# Refining a minibinder against a UspA domain protein

The starting design is a 63-residue minibinder that lays its first strand alongside a strand of the target, a UspA domain protein from Haloarculaceae. Its helix rests against a target helix, and one of its loops meets the target's N-terminal segment.

Target sequence: MPESLTGHLVVPVDDAEDAHATATALQAYAVEKVTAVHVVEKGGGSLDTIPLEQAEQRAEEAFEAFREVIPDANTELTYHTDVVEGVFEVATDREATAIAFHPRGGGRLTQFLSGDTALRLITDADRPVIALPDPAEGGM

Starting binder: GPSSRWLPVFVPNDVELPSDAEADKYSPEAQEVLRRGSDLIEEAIKRHKGKPPNFTPYVVRLQ

Folding the sequences together gives this model.
Amino acid sequence: MPESLTGHLVVPVDDAEDAHATATALQAYAVEKVTAVHVVEKGGGSLDTIPLEQAEQRAEEAFEAFREVIPDANTELTYHTDVVEGVFEVATDREATAIAFHPRGGGRLTQFLSGDTALRLITDADRPVIALPDPAEGGM
Amino acid sequence: GPSSRWLPVFVPNDVELPSDAEADKYSPEAQEVLRRGSDLIEEAIKRHKGKPPNFTPYVVRLQ
């Protein structure tokens, strides 16, 4: 079992902008191993309208943006009917010591993702969850 | 001065904080970080409809 809080962080990322911001918030800290995770949310029925190739390209762009900041990060694309459960599944499979996410206020996309996803990560996780601060606000 | 690398960390109640994490909730820097994280804590309490949360918040200094 990993013996440290930051031995292996699983870090959910959405699009390239979110991935870059998340990696920027994370880079200030001495973290041993990082896996950026993108979960492609697949529909529960026959109405899945997002082509697989497009979803994979968006994930690749997010990972590229993340690695612009943290070049040695591992990346993982996974598919799940629920984004939060997908993150937990990767964290379990990779034996992450913690999950780290970047809560962002303001903006339509960042606020909604930070609100519901952040709350579910915090309330439903079976391991520590780290909320990363905004890079502009740093340590204070 | 010393870098303020304090982070809010939410630990499930049945999980112990790893021993290499430096936890501090008394310093002014740690209290400020916890205060900024309190919005997430308040929302989590509302989502549980008055039940106690299943996690404990810590302020942890990362190296």
């Amino acid at each position: 079992m990993p013996e440290s809080l930051t031995g292996h962080l699983v870090v959910p990322v959405d699009d390239a902008e979110d991935a870059h911001a998340t990696a920027t918030a994370l880079q200030a800290y001495a973290v041993e191993k990082v896996t950026a995770v993108h979960v492609v949310e697949k529909g529960g029925g026959s109405l899945d309208t997002i082509p697989l190739e497009q979803a994979e390209q968006r994930a690749e762009e997010a990972f590229e943006a993340f690695r612009e900041v943290i070049p040695d990060a591992n990346t993982e694309l996974t598919y799940h009917t629920d984004v939060v459960e997908g993150v937990f599944e990767v964290a379990t499979d990779r034996e992450a010591t913690a999950i780290a996410f970047h809560p962002r206020g303001g903006g339509r996309l960042t606020q909604f993702l930070s609100g519901d996803t952040a709350l579910r990560l915090i309330t439903d996780a079976d391991r520590p969850v780290i909320a990363l601060p905004d890079p502009a606000e740093g340590g204070m | 001065g010393p870098s303020s690398r304090w982070l809010p960390v939410f630990v499930p109640n049945d999980v112990e904080l790893p021993s290499d994490a430096e936890a501090d909730k008394y310093s002014p820097e740690a209290q400020e970080v916890l205060r900024r994280g309190s919005d997430l804590i308040e929302e989590a309490i509302k989502r549980h409809k008055g039940k106690p949360p299943n996690f404990t918040p810590y302020v942890v200094r990362l190296q």

Target residues are always labelled as such; all others belong to the binder. P8 and F10 make backbone hydrogen bonds with target A131 and V129, while L7, F10 and F55 supply nonpolar contacts. All structures and effects here come from comparing computed predictions, not from measurement. Each step modifies the running best, initially the starting design.

## 1. L7M + P18M + F55Y

L7 lies against target Y29, I130 and P133, P18 against target S4 and L5, and F55 against target I122 and T123. What happens when all three change?

Result: The modelled interaction gets much weaker, and the binder cannot be placed reliably. With three contact sites altered together, no single substitution can be blamed.

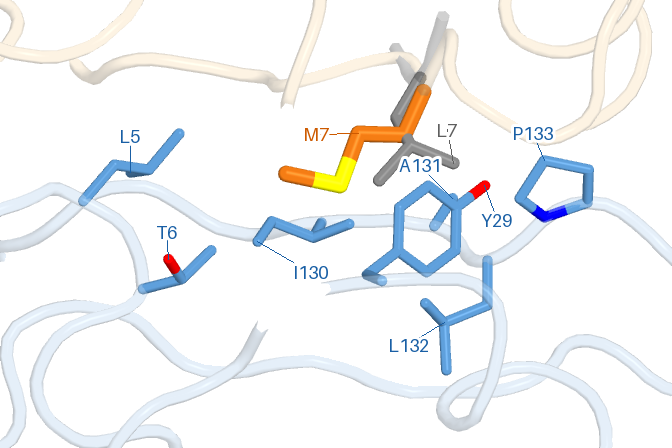
L7M near target Y29, I130 and P133, with the old side chain gray, the new one orange and target residues blue. Only one of the repeated predictions is pictured each time, with dashes for its possible hydrogen bonds; the text counts only contacts that most of the models share.

## 2. S4R + W6Y + L34R + E43A

S4 grazes target G138 and G139, W6 and L34 have no lasting partners, and E43 rests on target L119. How does this more positive set fare?

Result: It is predicted to be beneficial and becomes the running best. A43 still meets target L119, Y6 brushes target Y29 and P133, and P8 gains contact with target P133. Neither arginine finds a partner, but the charge shift may suit this acidic target.

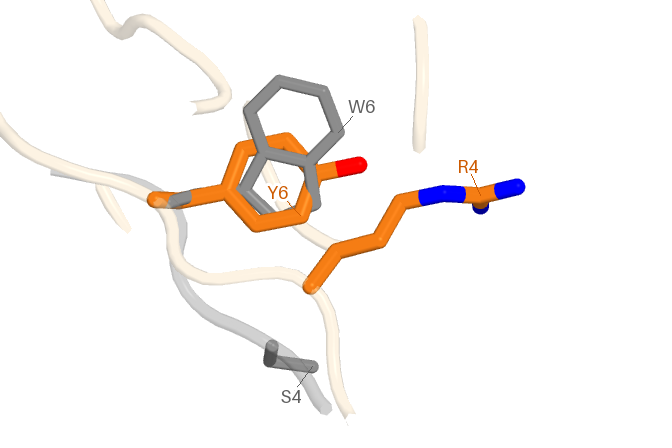
S4R and W6Y, with the old binder laid onto the new pose and no target residue close enough to draw.

## 3. R5F + P18Q + A43M

R5 now only skims target Y29, P18 meets target S4 and L5, and A43 meets target L119. What do phenylalanine, glutamine and methionine do here?

Result: The variant is predicted to bind worse. F5 reaches target A28, Y29 and M140, and M43 adds target L113, but Q18 trades target L5 for target E3. Losing the proline's rigidity and fit may outweigh the added contacts.

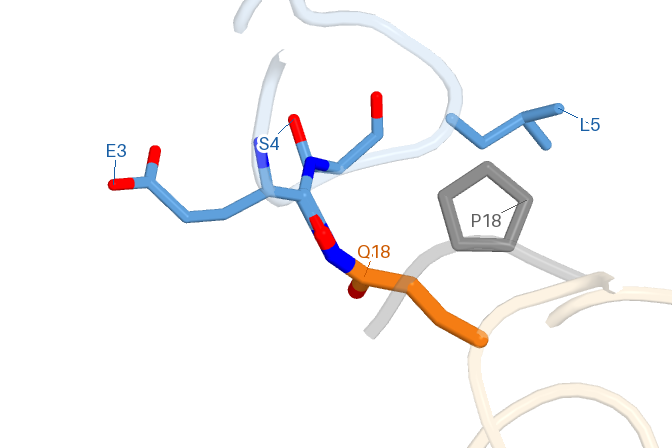
P18Q beside target E3, S4 and L5.

## 4. D20A + A44P + L62M

D20 hydrogen-bonds to target S4 and the backbone of target L5. A44, in the helix, touches target I122, and L62 touches target T6. What follows from replacing them?

Result: The set is predicted to be deleterious. The binder shifts, A20 loses hold of the target, P44 moves to target G115 and L119, and M62 adds target Y29. Both the missing hydrogen bonds and a proline within a helix are plausible causes.

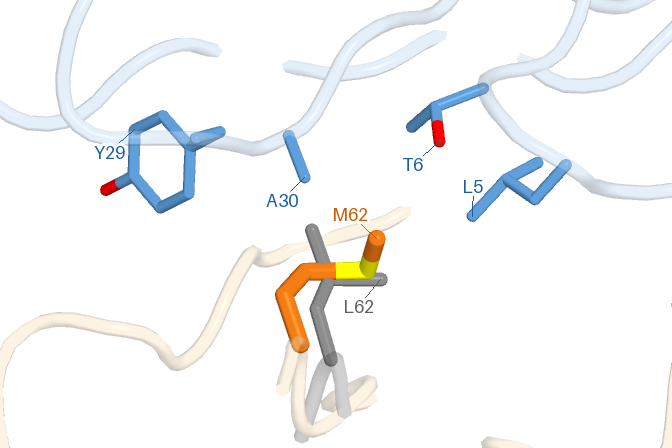
L62M among target L5, T6, Y29 and A30.

## 5. L7A + P12K + L62R

L7 sits among target Y29, I130 and P133, P12 against target D126 and R127, and L62 against target T6. How do an alanine and two positive charges perform?

Result: Predicted binding is far worse, with no trustworthy placement of the binder. Shortening L7 may remove important nonpolar contact, and the long charged side chains may fit poorly.

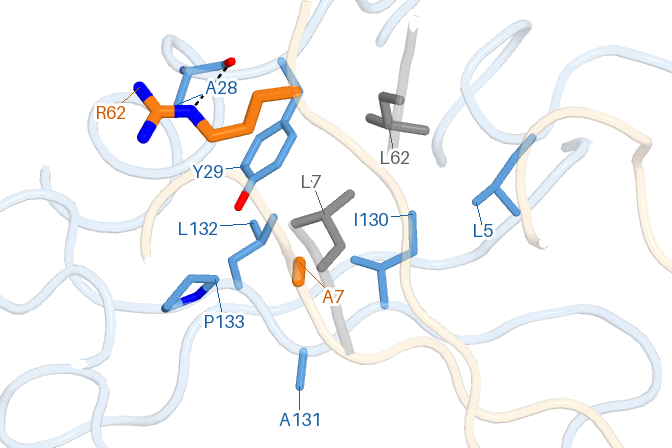
L7A and L62R near target L5, Y29, I130 and P133.

## 6. R5A + V11F + P12W

R5 lightly touches target Y29, V11 rests on target P128, and P12 on target D126 and R127. What if the first shrinks and the others become aromatic?

Result: This is predicted to be severely damaging, and no dependable binding arrangement emerges. The large rings may crowd the end of the paired strand.

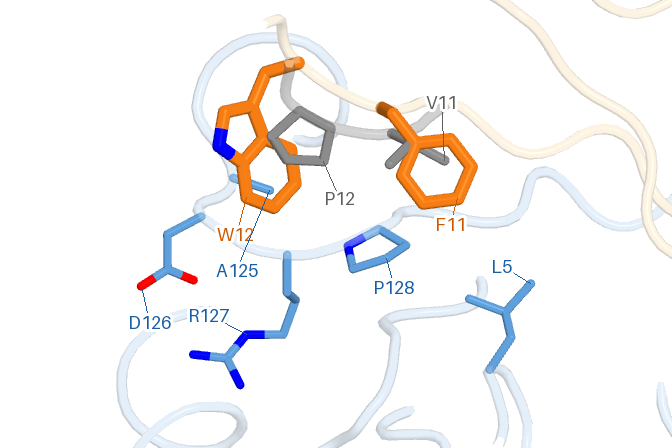
V11F and P12W near target D126, R127 and P128.

## 7. F55Y

F55 lies against I122 and T123 of the target helix. What difference does one added hydroxyl make?

Result: The modelled interaction gets weaker. Y55 keeps the same neighbours, so the contacts do not explain the loss. One possibility is the cost of partly burying a polar group.

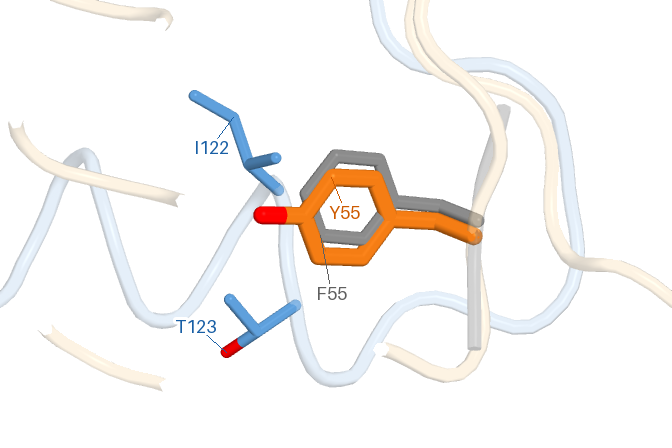
F55Y against target I122 and T123.

## 8. R36K

R36 hydrogen-bonds to the backbone of target E137. Does it matter which positive residue sits here?

Result: The substitution is predicted to be neutral and is not carried forward. K36 has no persistent contact, suggesting that the hydrogen bond contributes little.

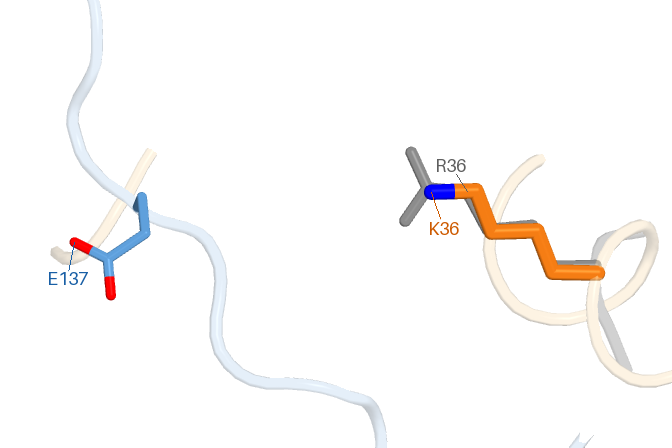
R36K near target E137.

## 9. R5P + Q31R + Q63R

R5 only brushes target Y29, and neither glutamine engages the target consistently. What comes of a proline and two arginines?

Result: The modelled interaction gets stronger, giving a new running best. P5 settles against target A28 and Y29, and L62 gains target L5 as V9 loses it. The arginines remain unpartnered. A stiffer loop, extra positive charge or both could be responsible.

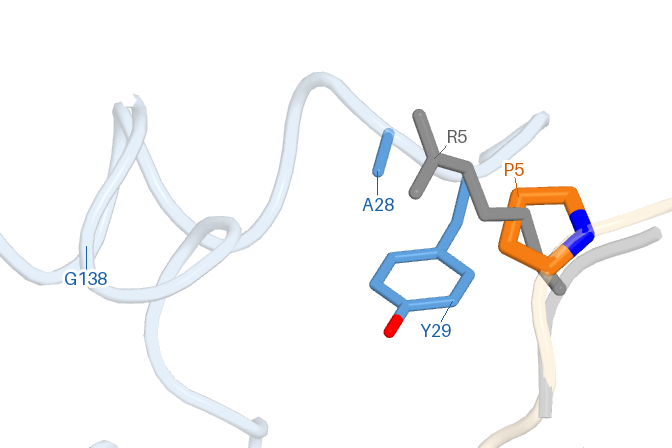
R5P near target A28, Y29 and G138.

## 10. Y6T + L7I + P18R

The backbone of Y6 hydrogen-bonds to target Y29, L7 contacts target Y29 and I130, and P18 nestles among target S4, L5 and P128. How are their replacements received?

Result: The variant is predicted to bind much worse. I7 keeps its neighbours and adds target P133, but T6 loses the hydrogen bond and R18 turns to target T97. Vacating the proline's niche is a likely contributor.

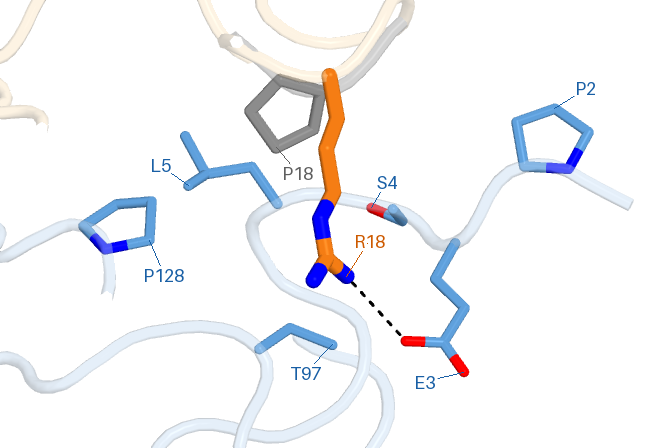
P18R with target S4, L5, T97 and P128.

## 11. L7Q + P12L + A43G + V60S

L7 meets target Y29 and I130, P12 meets target D126 and R127, and A43 meets target L119, while V60 grazes target L5. What is the combined effect of changing them?

Result: The set is predicted to be strongly deleterious, leaving the binder's position uncertain. Polar glutamine may suit the leucine's site poorly, and glycine can loosen a helix, but neither effect is isolated.

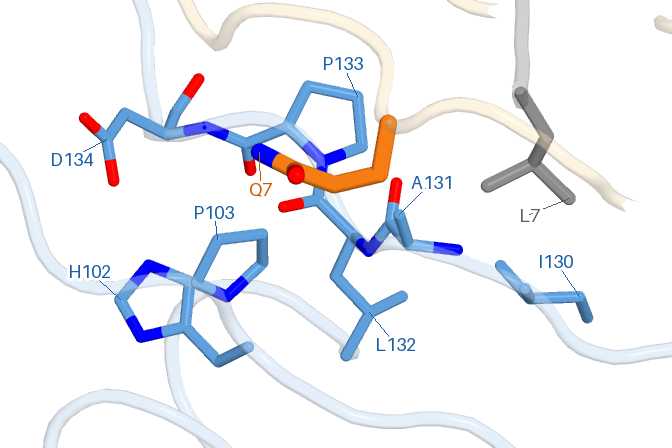
L7Q near target I130, A131 and P133, with the variant laid onto the earlier design's pose.

## 12. H48M

H48, in the helix, makes only glancing contact with target T123. How does methionine compare?

Result: It is predicted to be advantageous and joins the running best. M48 rests more fully on target T123, probably because its flexible nonpolar chain can adapt to the threonine's surface.

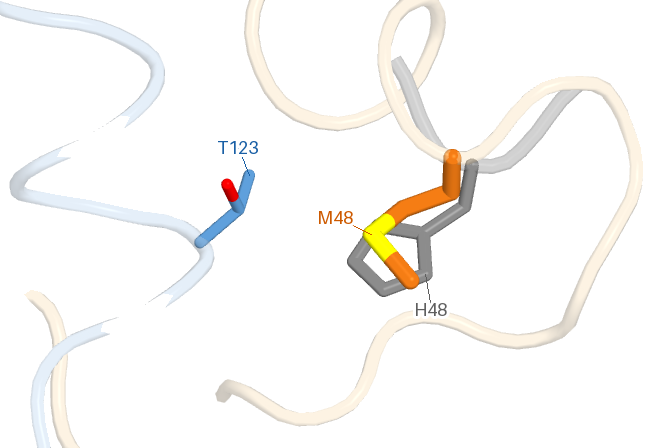
H48M beside target T123.

## 13. R36K + I41Y + K46R

In the running best, none of these helix residues holds a regular contact with the target. Does changing them matter?

Result: The design is predicted to bind better, and all three substitutions are kept. K36 forms a salt bridge with target E137, although L40 leaves target I122, and R47 and N54 leave target T123. The bridge may help, but R36K alone is predicted to be neutral in step 8, so it cannot simply take the credit.

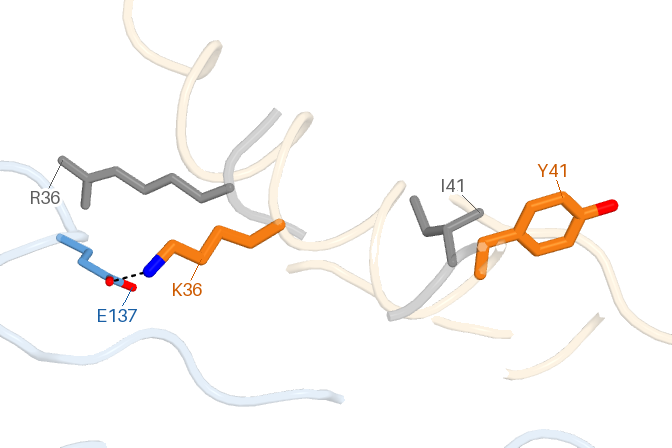
R36K and I41Y with target E137.

## 14. K25D

K25 sits in a loop with no consistent target partner. What does reversing its charge do?

Result: The modelled interaction gets weaker. D25 is equally unpartnered, so direct contacts offer no explanation. Longer-range repulsion from the acidic target or an altered loop shape is possible.

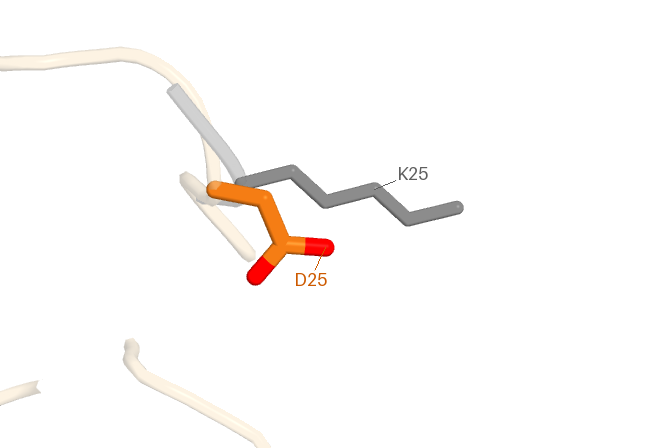
K25D, with no target residue close enough to draw.

## 15. A21V + S38A + L62P

A21 touches target L5, S38 has no lasting contact, and L62 lies against target T6 and Y29. How does this trio fare?

Result: It is predicted to be tolerated, and the running best is unchanged. V21 still touches target L5, while P62 loses its contacts. This suggests that L62 is dispensable, unless the other substitutions compensate.

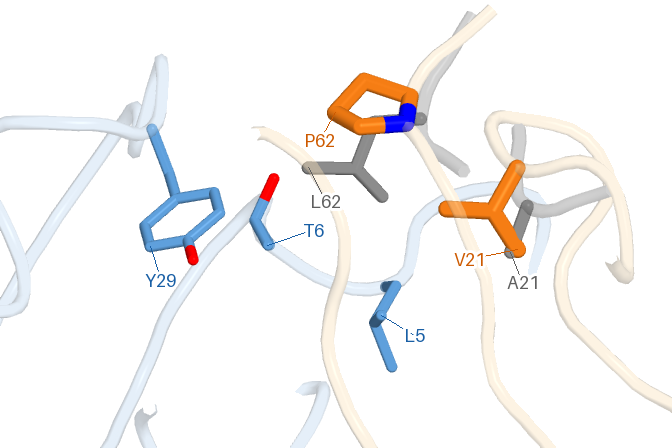
A21V and L62P near target L5, T6 and Y29.

## 16. P8F + P12S + F55W

P8 pairs with the backbone of target A131 and leans on target A131 and P133. P12 contacts target D126 and R127, and F55 contacts target I122 and T123. What happens with two larger rings and a serine?

Result: The combination is predicted to be damaging. F8 keeps only the backbone hydrogen bond, S12 merely skims target A125, and W55 retains its neighbours. Losing the close fit of the two prolines may account for the decline.

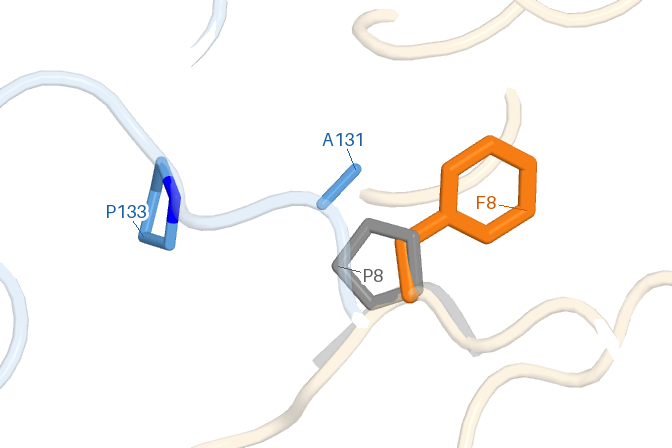
P8F beside target A131 and P133.

## 17. V11A + D20F + V60L

V11 rests on target P128, D20 hydrogen-bonds to target S4 and L5, and V60 brushes target L5. What do these nonpolar replacements bring?

Result: The modelled interaction gets far weaker. A11 and L60 keep similar contacts, but F20 disengages, A21 loses target L5 and V9 loses target I130. Together with step 4, this suggests that the aspartate's hydrogen bonds anchor the loop.

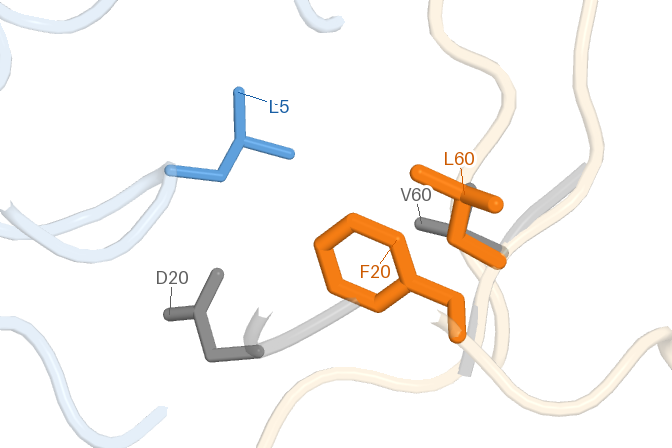
D20F and V60L near target L5, with the old binder laid onto the new pose.

## 18. P18K + L40D + F55I

P18 contacts target S4, L5 and P128, L40 now meets target F112, and F55 spans target I122 and T123. How do two charges and an isoleucine compare?

Result: Binding is predicted to be much worse. K18 only grazes target P2, D40 loses contact, and I55 reaches target I122 alone. Each site gives up some packing, so all three may contribute.

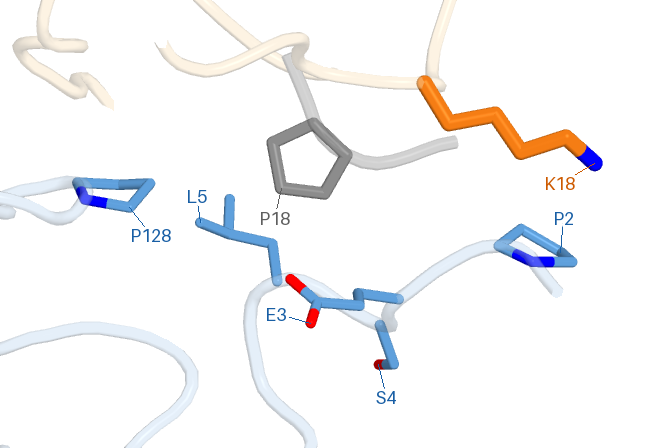
P18K with target P2, S4, L5 and P128.

## 19. L7Y + F10L + M48L

L7 sits among target Y29, I130 and P133, F10 touches target I122 while pairing with target V129, and M48 meets target T123. What does reshaping these side chains do?

Result: The set is predicted to be deleterious. L10 and L48 keep their contacts, while Y7 leaves target I130 and P133 for target L5, T6 and a hydrogen bond to the backbone of target A30. D20 and A21 lose packing against target L5, hinting that the tyrosine disturbs that patch.

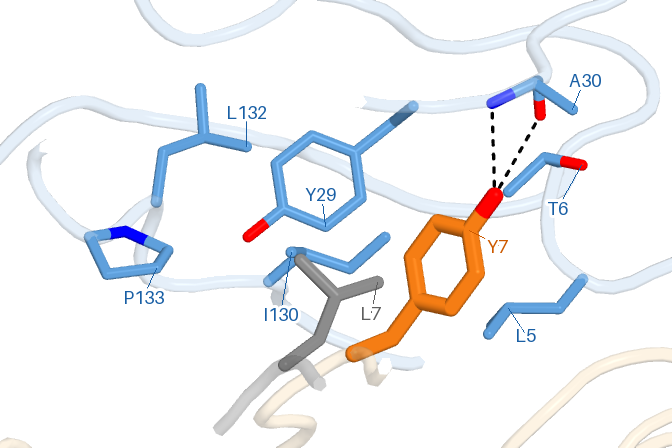
L7Y among target L5, T6, Y29, A30, I130 and P133.

## What the predictions favor

The overall best is the design from step 13, predicted to bind far better than the start. It carries S4R + R5P + W6Y + Q31R + L34R + R36K + I41Y + E43A + K46R + H48M + Q63R.

Final binder: GPSRPYLPVFVPNDVELPSDAEADKYSPEAREVRRKGSDLYEAAIRRMKGKPPNFTPYVVRLR

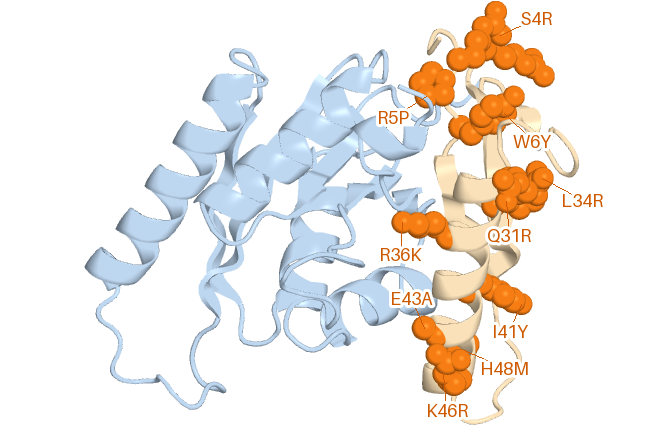
The whole final complex, with the target pale blue, the binder pale orange and side chains that differ from the start as orange spheres.

The predictions favor a binder strand paired with target V129 and A131 and lined with closely fitting nonpolar side chains: L7 against target Y29, I130 and P133, F10 against target I122, and compact P8, V9, V11 and P12. At the target's N-terminal segment, they favor a rigid P18 and a hydrogen-bonding D20. Most of these preferences are inferred from combined substitutions.

Single substitutions give firmer guidance near target I122 and T123, where phenylalanine is preferred to tyrosine at binder position 55, and methionine to histidine at 48. Around the periphery, positive charge appears helpful, and K36 and R47 form salt bridges with target E137 and D116.

The predictions argue against small, polar or aromatic replacements for L7, bulky rings at positions 11 and 12, replacing P18 or D20, and a negative charge at position 25. Even against this acidic target, they favor keeping added positive charge on the periphery and out of the snug proline sites at 12 and 18.